# Substitutions in an antibody Fv against a TonB C-terminal domain-containing protein

Target, a TonB C-terminal domain-containing protein from Flavobacteriaceae: MLRRTLSFLFFILLCTSCEYFWSSSSTSKSNLEVANTIIDFTKVDTYPVFSDCENYAESDNQKDCFYKMLPQKLGESLSKEDIKVKKVVNDVAWIDILIDNTGRTSLVDIISTTEIDEQIPDFRKIIEQSINRLPTMFPAKKQGILVRSQYRMAIEVKTI

Starting antibody Fv: VH: QVQLQQSGAELMKPGASVKISCKATGYDFTFGNMEWVKQRPGHGLEWIGEIGLYRLKPHYNEKFKGKATFTADKSSNTAYMQLSSLTSEDSAVYYCARIALRGGRSIYYWGQGTSVTVSS VL: DIKMTQSPSSMYASLGERVTITCKASQDIDNYLNWFQQKPGKSPKTLIYRASKLADGVPSRFSGSGSGQDYSLTISSLEYEDMGIYYCLQMYRGPRTFGSGTKLEIK

Predicted starting complex, target first:
Amino acid sequence: MLRRTLSFLFFILLCTSCEYFWSSSSTSKSNLEVANTIIDFTKVDTYPVFSDCENYAESDNQKDCFYKMLPQKLGESLSKEDIKVKKVVNDVAWIDILIDNTGRTSLVDIISTTEIDEQIPDFRKIIEQSINRLPTMFPAKKQGILVRSQYRMAIEVKTI
Amino acid sequence: QVQLQQSGAELMKPGASVKISCKATGYDFTFGNMEWVKQRPGHGLEWIGEIGLYRLKPHYNEKFKGKATFTADKSSNTAYMQLSSLTSEDSAVYYCARIALRGGRSIYYWGQGTSVTVSS
Amino acid sequence: DIKMTQSPSSMYASLGERVTITCKASQDIDNYLNWFQQKPGKSPKTLIYRASKLADGVPSRFSGSGSGQDYSLTISSLEYEDMGIYYCLQMYRGPRTFGSGTKLEIK
Repeated sequence: MLRRTLSFLFFILLCTSCEYFWSSSSTSKSNLEVANTIIDFTKVDTYPVFSDCENYAESDNQKDCFYKMLPQKLGESLSKEDIKVKKVVNDVAWIDILIDNTGRTSLVDIISTTEIDEQIPDFRKIIEQSINRLPTMFPAKKQGILVRSQYRMAIEVKTI
Repeated sequence: QVQLQQSGAELMKPGASVKISCKATGYDFTFGNMEWVKQRPGHGLEWIGEIGLYRLKPHYNEKFKGKATFTADKSSNTAYMQLSSLTSEDSAVYYCARIALRGGRSIYYWGQGTSVTVSS
Repeated sequence: DIKMTQSPSSMYASLGERVTITCKASQDIDNYLNWFQQKPGKSPKTLIYRASKLADGVPSRFSGSGSGQDYSLTISSLEYEDMGIYYCLQMYRGPRTFGSGTKLEIK
């Protein structure tokens, strides 16, 4: 009687230790931030226009508004993703985006690192989906013609 | 055009270290990574690892941790790989390579290769 | 690690023949696959990127196809200059991994 009750209490303590060990597991959250630097490959006369920038004349203010709004809008779109990592990540990926002659944005390509790809398995899909959520813009113009334009941006990946 | 120029062939003794350089031109040095690849006769191609050139952060294939060390100098547009504690198994041709994103294309460009021979 | 199973390991083919080389990945790699050609004493040259896209200056007789885990490189009509070793490379996850290579020789 007494030996079997002690053995039963010992099993309960072992189960409690397993729960404690199991519950100590955690994952870290990661933050995707868009760097403010934008590289323009197209040299357009008028940059694409977000609705937030509609009131600017054709001037340097129009360009500055686009350069401010593009990283901001993409960052807001990326913030909708819940990203979990197993290890500390502090790395950078490069993306090329296309804004076509109808004002729609798409991912052209991405250069990631193997650490980002390992820690965030859906990274490319997350970036692509976030770009596809960008609002339609008025497209760029060159010599009075609506044109496509292409930009390169850095995505910083940090564990928070 | 994107070009990767590697340092010349090396004849090394066992136990020594060697440092291979890879100078990049025709593409902004910091946009992406530099990758390193080993080729032994009859053994195909092995990826050694990469270095992110913006933050100079290396990532190694587990097989080469402790063997290879990556560095880079942004001011000279040059990446480096050091191989330590050389053995005959390190005798190979080593390539640097990188992806350039140009005109909606992501193309690998390769250096000419650096032959390392470890003689006992 | 993602294993790339490339076949055949070597082959002989005649001029003008249609040649197909395959790579199978151990998991879905979402078309992040490159094909390279390496001639003796030379560095690899990119033929195909993103599974199916032809690199600049590569003859149109080369094509890539496939999706998921299964990919192919096709030479529609073999020419003498196509002799060499062909490799696939997956770029979906680290470590980057190559196929074992296919040596193509002309009969």

The site spans target strand residues, including V92, W94, D109, I111 and R152, and a helical stretch beginning at T114. Antibody residues are marked heavy or light and numbered sequentially along each chain, without an antibody numbering scheme. All structures and effects on binding come from computational prediction, and none is measured.

## Heavy T30I

Q: Heavy T30, in CDR-H1, forms a backbone hydrogen bond with target W94. What does isoleucine do here?

A: Predicted binding is improved. I30 keeps the hydrogen bond and also packs against W94, probably because a larger nonpolar side chain suits the indole ring. This mutant becomes the running best.

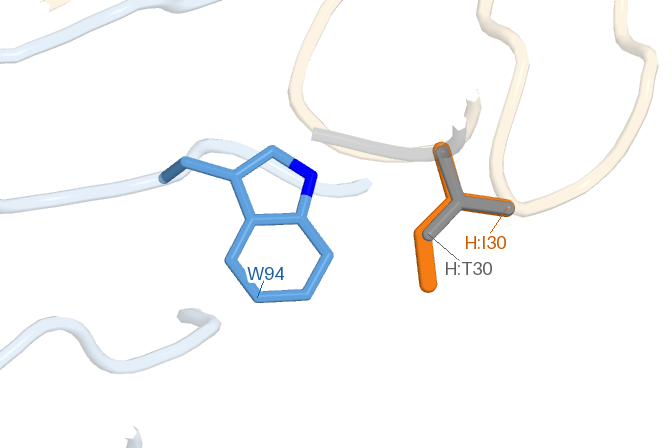
Heavy T30I beside target W94, with the old side chain gray, the new one orange and target residues blue. Only one of the repeated predictions is pictured each time, with dashes for its possible hydrogen bonds; the discussion ignores those that don't recur across predictions.

## Heavy L101W

Q: Heavy L101, in CDR-H3, rests against target D109 and I111 and makes a backbone hydrogen bond with R152. How does tryptophan compare?

A: Predicted affinity falls. W101 spreads over target W94, I95, D96, D109, I111 and R152, but the backbone bond disappears. The bulky ring may shift the loop, costing more than the added contact repays. Leucine stays.

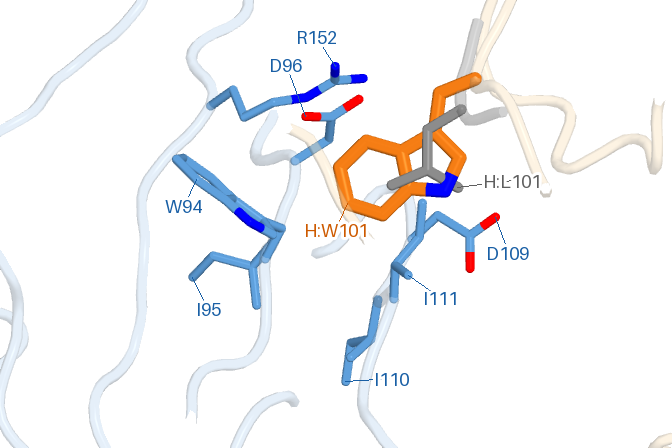
Heavy L101W with target W94, I95, D96, D109, I110, I111 and R152.

## Heavy G32L

Q: Heavy G32, in CDR-H1, only grazes target W94 and I111. What happens with leucine?

A: The mutant is predicted to bind far worse and is dropped. No reliable bound arrangement emerges, so its contacts cannot be read. There may be no room for leucine, or the loop may need glycine's flexibility.

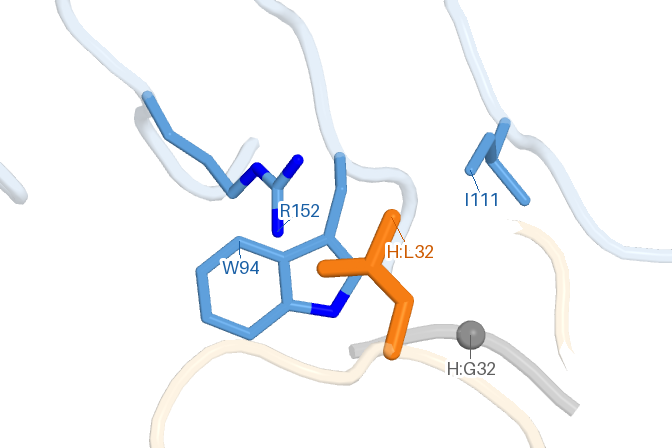
Heavy G32L with target W94, I111 and R152.

## Heavy S106N

Q: Heavy S106, in CDR-H3, hydrogen-bonds to target D109. How does asparagine fare?

A: It is predicted to impair binding, so serine remains. N106 keeps the bond and packs against D109, but heavy I30 loses its contacts with target W94, and heavy F31 trades packing on R152 for a backbone bond. The larger side chain seems to disturb the fit of CDR-H1.

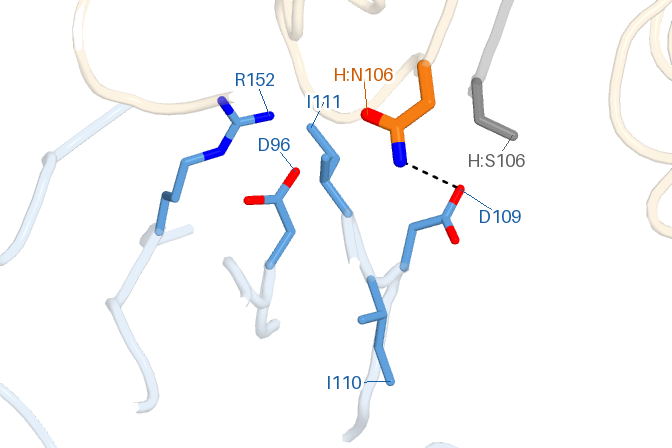
Heavy S106N with target D96, D109, I110, I111 and R152.

## Light Y32N

Q: Light Y32, in CDR-L1, lies against target R124. What follows from substituting asparagine?

A: Predicted binding is essentially unchanged. N32 has no lasting contact with the target, which suggests that the ring's contact with R124 contributes little. The running best keeps tyrosine.

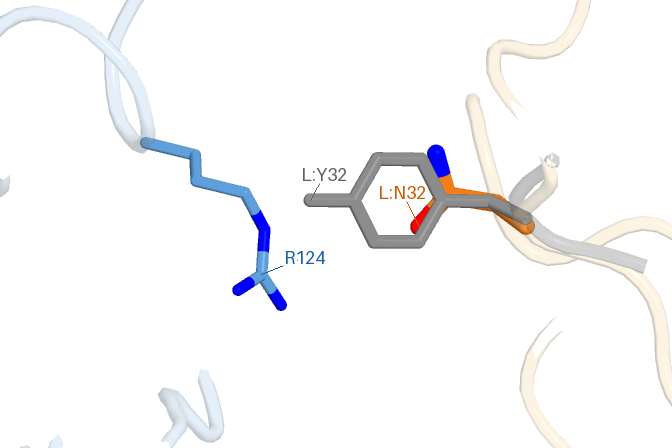
Light Y32N with target R124.

## Heavy G104Q

Q: Heavy G104, in CDR-H3, brushes target V108 and D109. What is the effect of glutamine?

A: Predicted binding is reduced, and glycine stays. Q104 packs against V108, so the contacts do not explain the loss. Perhaps the loop favors a backbone shape that glycine adopts more easily.

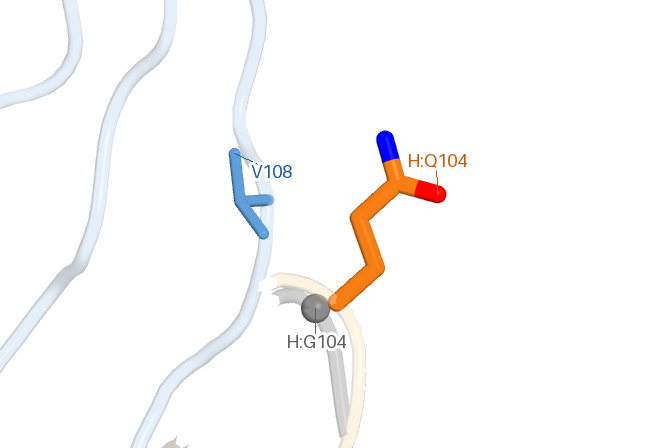
Heavy G104Q with target V108.

## Heavy G32A

Q: Heavy G32 sits at the fringe of target W94 and I111. What does alanine, just a methyl group larger, do?

A: Predicted affinity falls, and the substitution is discarded. A32 hardly reaches W94, while heavy I30 loses its hold on W94 and heavy F31 its packing on target R152. A new salt bridge from heavy K57 to target E115 does not compensate. Even a methyl group appears to unsettle CDR-H1.

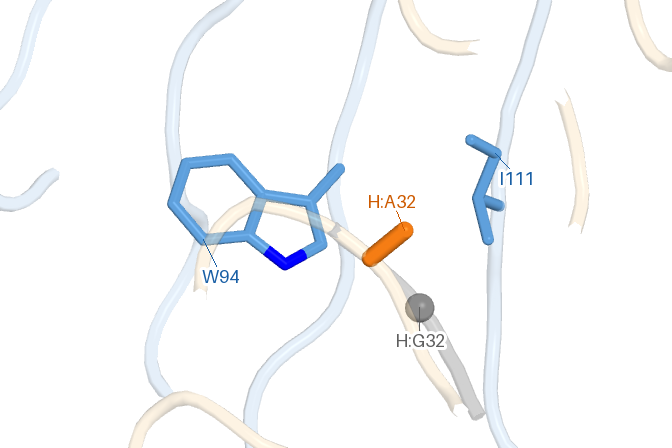
Heavy G32A with target W94 and I111.

## Heavy F31L

Q: Heavy F31, in CDR-H1, packs against target I39, W94 and R152. How does leucine perform there?

A: This mutant is predicted to bind worse, so phenylalanine is retained. L31 touches the same residues, leaving no obvious cause. A flat aromatic ring may simply fit better against tryptophan and arginine than a branched side chain does.

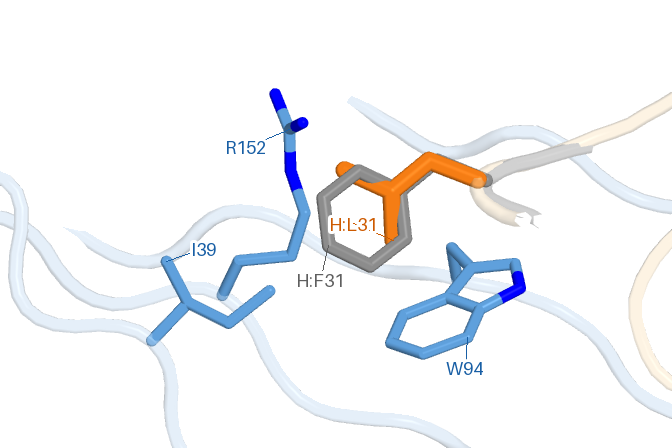
Heavy F31L with target I39, W94 and R152.

## Light G94A

Q: Light G94, in CDR-L3, makes only glancing contact with target T114 and E118. What comes of alanine?

A: Predicted binding is sharply reduced, and glycine remains. A94 packs against T114, but light R96 no longer does, and heavy E50 loses its packing on target T113. The methyl group probably crowds the spot where both chains meet the helix.

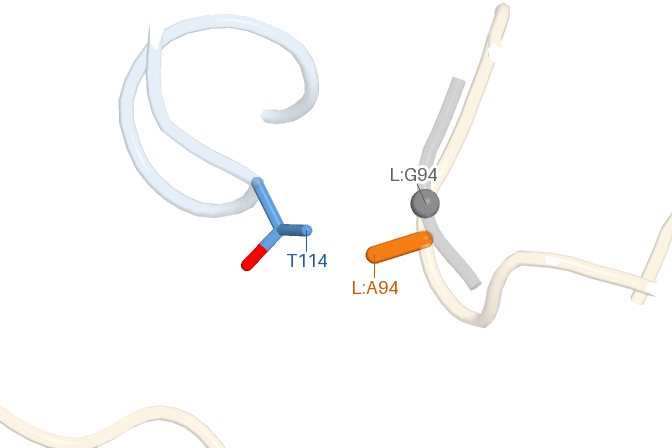
Light G94A with target T114.

## Light R96P

Q: Light R96, also in CDR-L3, packs against target T114. What changes with proline?

A: Predicted affinity falls steeply, so arginine stays. P96 scarcely reaches T114, heavy E50 stops packing on target T113, and heavy I30 loses its contacts with W94. Losing the long side chain and constraining the backbone could each shift the antibody, and this mutant cannot separate the two.

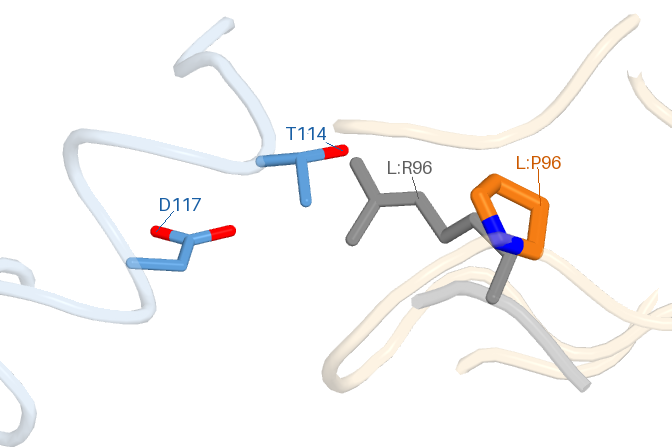
Light R96P with target T114 and D117.

## Heavy S106A

Q: The hydroxyl of heavy S106 hydrogen-bonds to target D109. What happens when alanine removes it?

A: Predicted binding is about the same. A106 only skims D109, while heavy L101 gains packing on target R152. Taken with S106N, this suggests that small size matters more here than the hydrogen bond. The running best keeps serine.

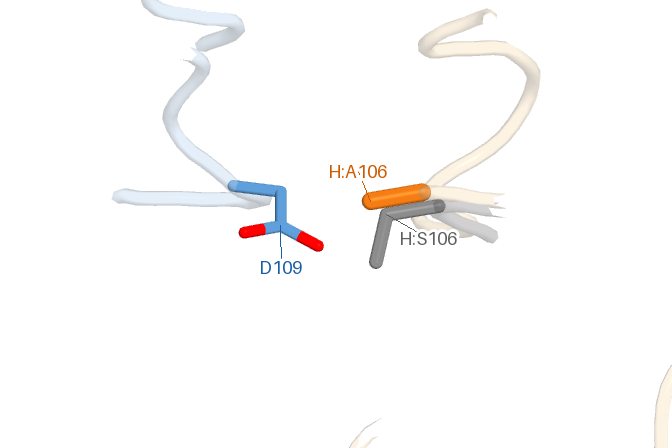
Heavy S106A with target D109.

## Light G94S

Q: Light G94 lies just within reach of target T114 and E118. How does a small polar serine fare?

A: It is predicted to impair binding severely and is not kept. S94 packs against both residues, and heavy K57 gains a salt bridge to target E115. Since alanine fares similarly, the likely problem is having any side chain here, whether through crowding or backbone strain.

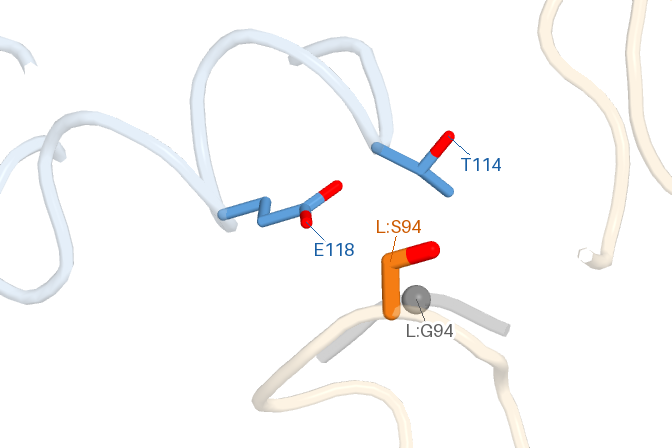
Light G94S with target T114 and E118.

## Heavy L101S

Q: Heavy L101 packs against target D109 and I111, and its backbone bonds to R152. What does serine do?

A: Predicted affinity rises. S101 preserves the I111 packing and the backbone bond that tryptophan lost, and adds a hydrogen bond to D109. A small hydroxyl side chain is plausibly a better neighbor for this carboxylate than a bulky hydrophobic one. The running best now carries heavy T30I and L101S.

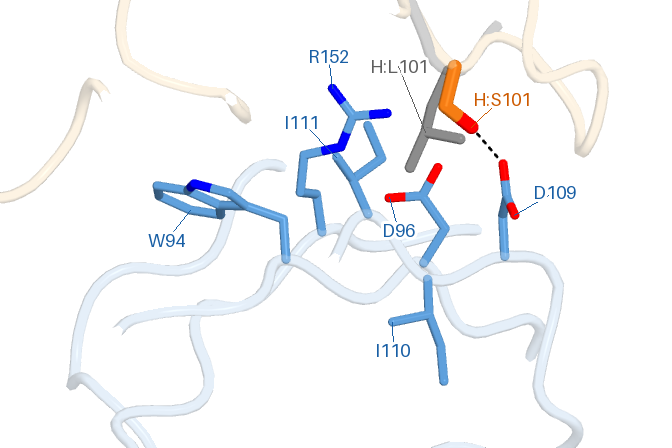
Heavy L101S with target W94, D96, D109, I110, I111 and R152.

## Heavy G32L alongside S101

Q: Heavy G32 still has little contact with target W94 and I111. How does leucine fare now that heavy position 101 is serine?

A: Predicted binding is again greatly reduced, and no dependable complex is modelled. Shrinking position 101 does not appear to relieve the constraint at position 32, which remains glycine.

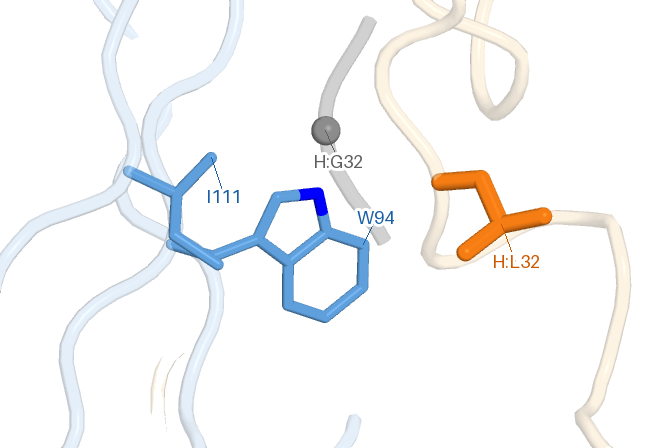
Heavy G32L with target W94 and I111.

## Heavy E50Q

Q: Heavy E50, in CDR-H2, packs against target T113 and T114 and hydrogen-bonds to the backbone and side chain of T114. What does neutral glutamine change?

A: Predicted binding is largely unchanged. Q50 keeps the hydrogen bonds and the T113 contact, losing only the packing on T114. Hydrogen bonding therefore seems to matter more than charge. Glutamate stays in the running best.

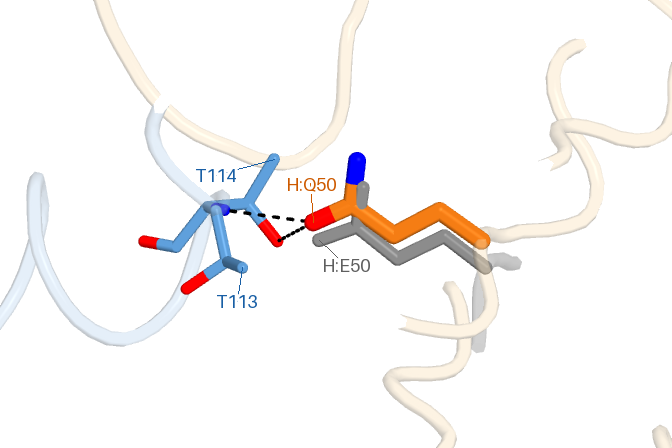
Heavy E50Q with target T113 and T114.

## Heavy G103D

Q: Heavy G103, in CDR-H3, is in marginal contact with target V108 and Q150. What is the effect of aspartate?

A: Predicted affinity holds roughly steady. D103 is just as loosely engaged with those residues, so its side chain probably faces solvent. This glycine tolerates a substitution, though the change is not carried forward.

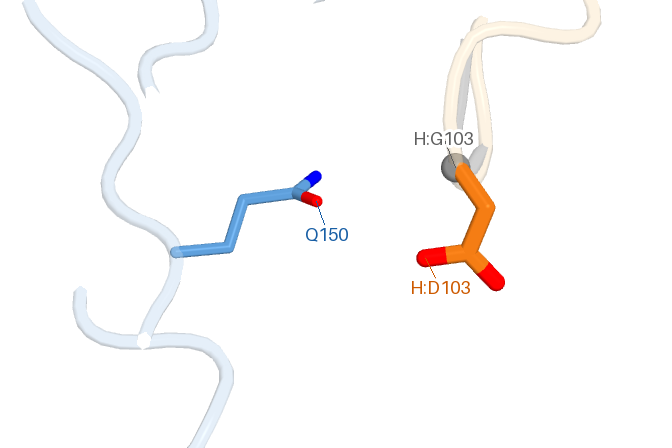
Heavy G103D with target Q150.

## Heavy R55N

Q: Heavy R55, in CDR-H2, hydrogen-bonds to target N90, packs against V92 and forms a salt bridge with E156, close to the positive K158. How does asparagine compare?

A: The substitution is predicted to improve binding. N55 gives up the N90 bond and the salt bridge, keeps the V92 packing and hydrogen-bonds to target D91. The new bond and relief from repulsion by K158 may together outweigh the losses. This mutant becomes the running best.

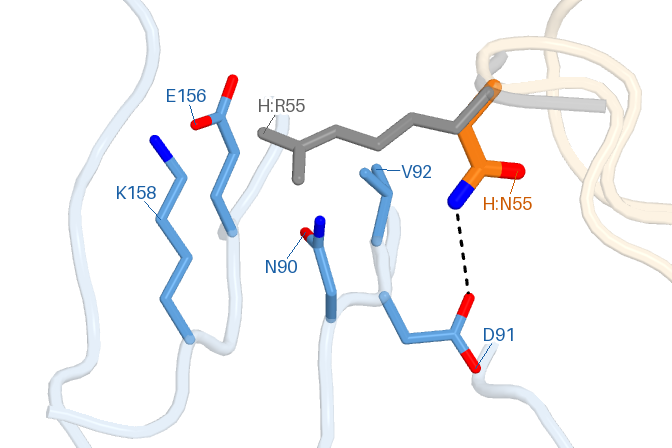
Heavy R55N with target N90, D91, V92, E156 and K158.

## The resulting design

The best design overall combines heavy T30I, R55N and L101S with the original light chain. It is predicted to bind far better than the starting Fv, with a confidently modelled interface.

Final antibody Fv: VH: QVQLQQSGAELMKPGASVKISCKATGYDFIFGNMEWVKQRPGHGLEWIGEIGLYNLKPHYNEKFKGKATFTADKSSNTAYMQLSSLTSEDSAVYYCARIASRGGRSIYYWGQGTSVTVSS VL: DIKMTQSPSSMYASLGERVTITCKASQDIDNYLNWFQQKPGKSPKTLIYRASKLADGVPSRFSGSGSGQDYSLTISSLEYEDMGIYYCLQMYRGPRTFGSGTKLEIK

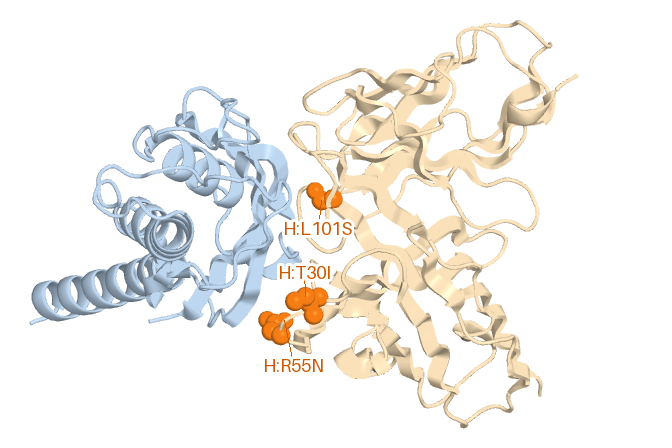
The final complex, with the target pale blue, the antibody pale orange and side chains that differ from the start as orange spheres.

## What this target wants from a binder

The predictions favor nonpolar packing around target W94, with isoleucine at heavy 30 and an aromatic ring at heavy 31 that also meets I39 and R152. Heavy Y54 adds to this patch, though it is untested. Beside target D109, they favor small side chains: serine at heavy 101, with its backbone bond to R152 intact, and serine or alanine at heavy 106.

Near target D91 and V92, neutral asparagine at heavy 55 is favored over an arginine that sits close to K158. Target T114 is well served by hydrogen bonds from glutamate or glutamine at heavy 50, and by arginine rather than proline at light 96. Light 32 and heavy 103 appear more forgiving.

The predictions argue against bulk at heavy 101 and 106, and against replacing the glycines at heavy 32, heavy 104 and light 94. Added contact at one residue can come with a poorer fit elsewhere, so each substitution needs to be judged across the whole interface.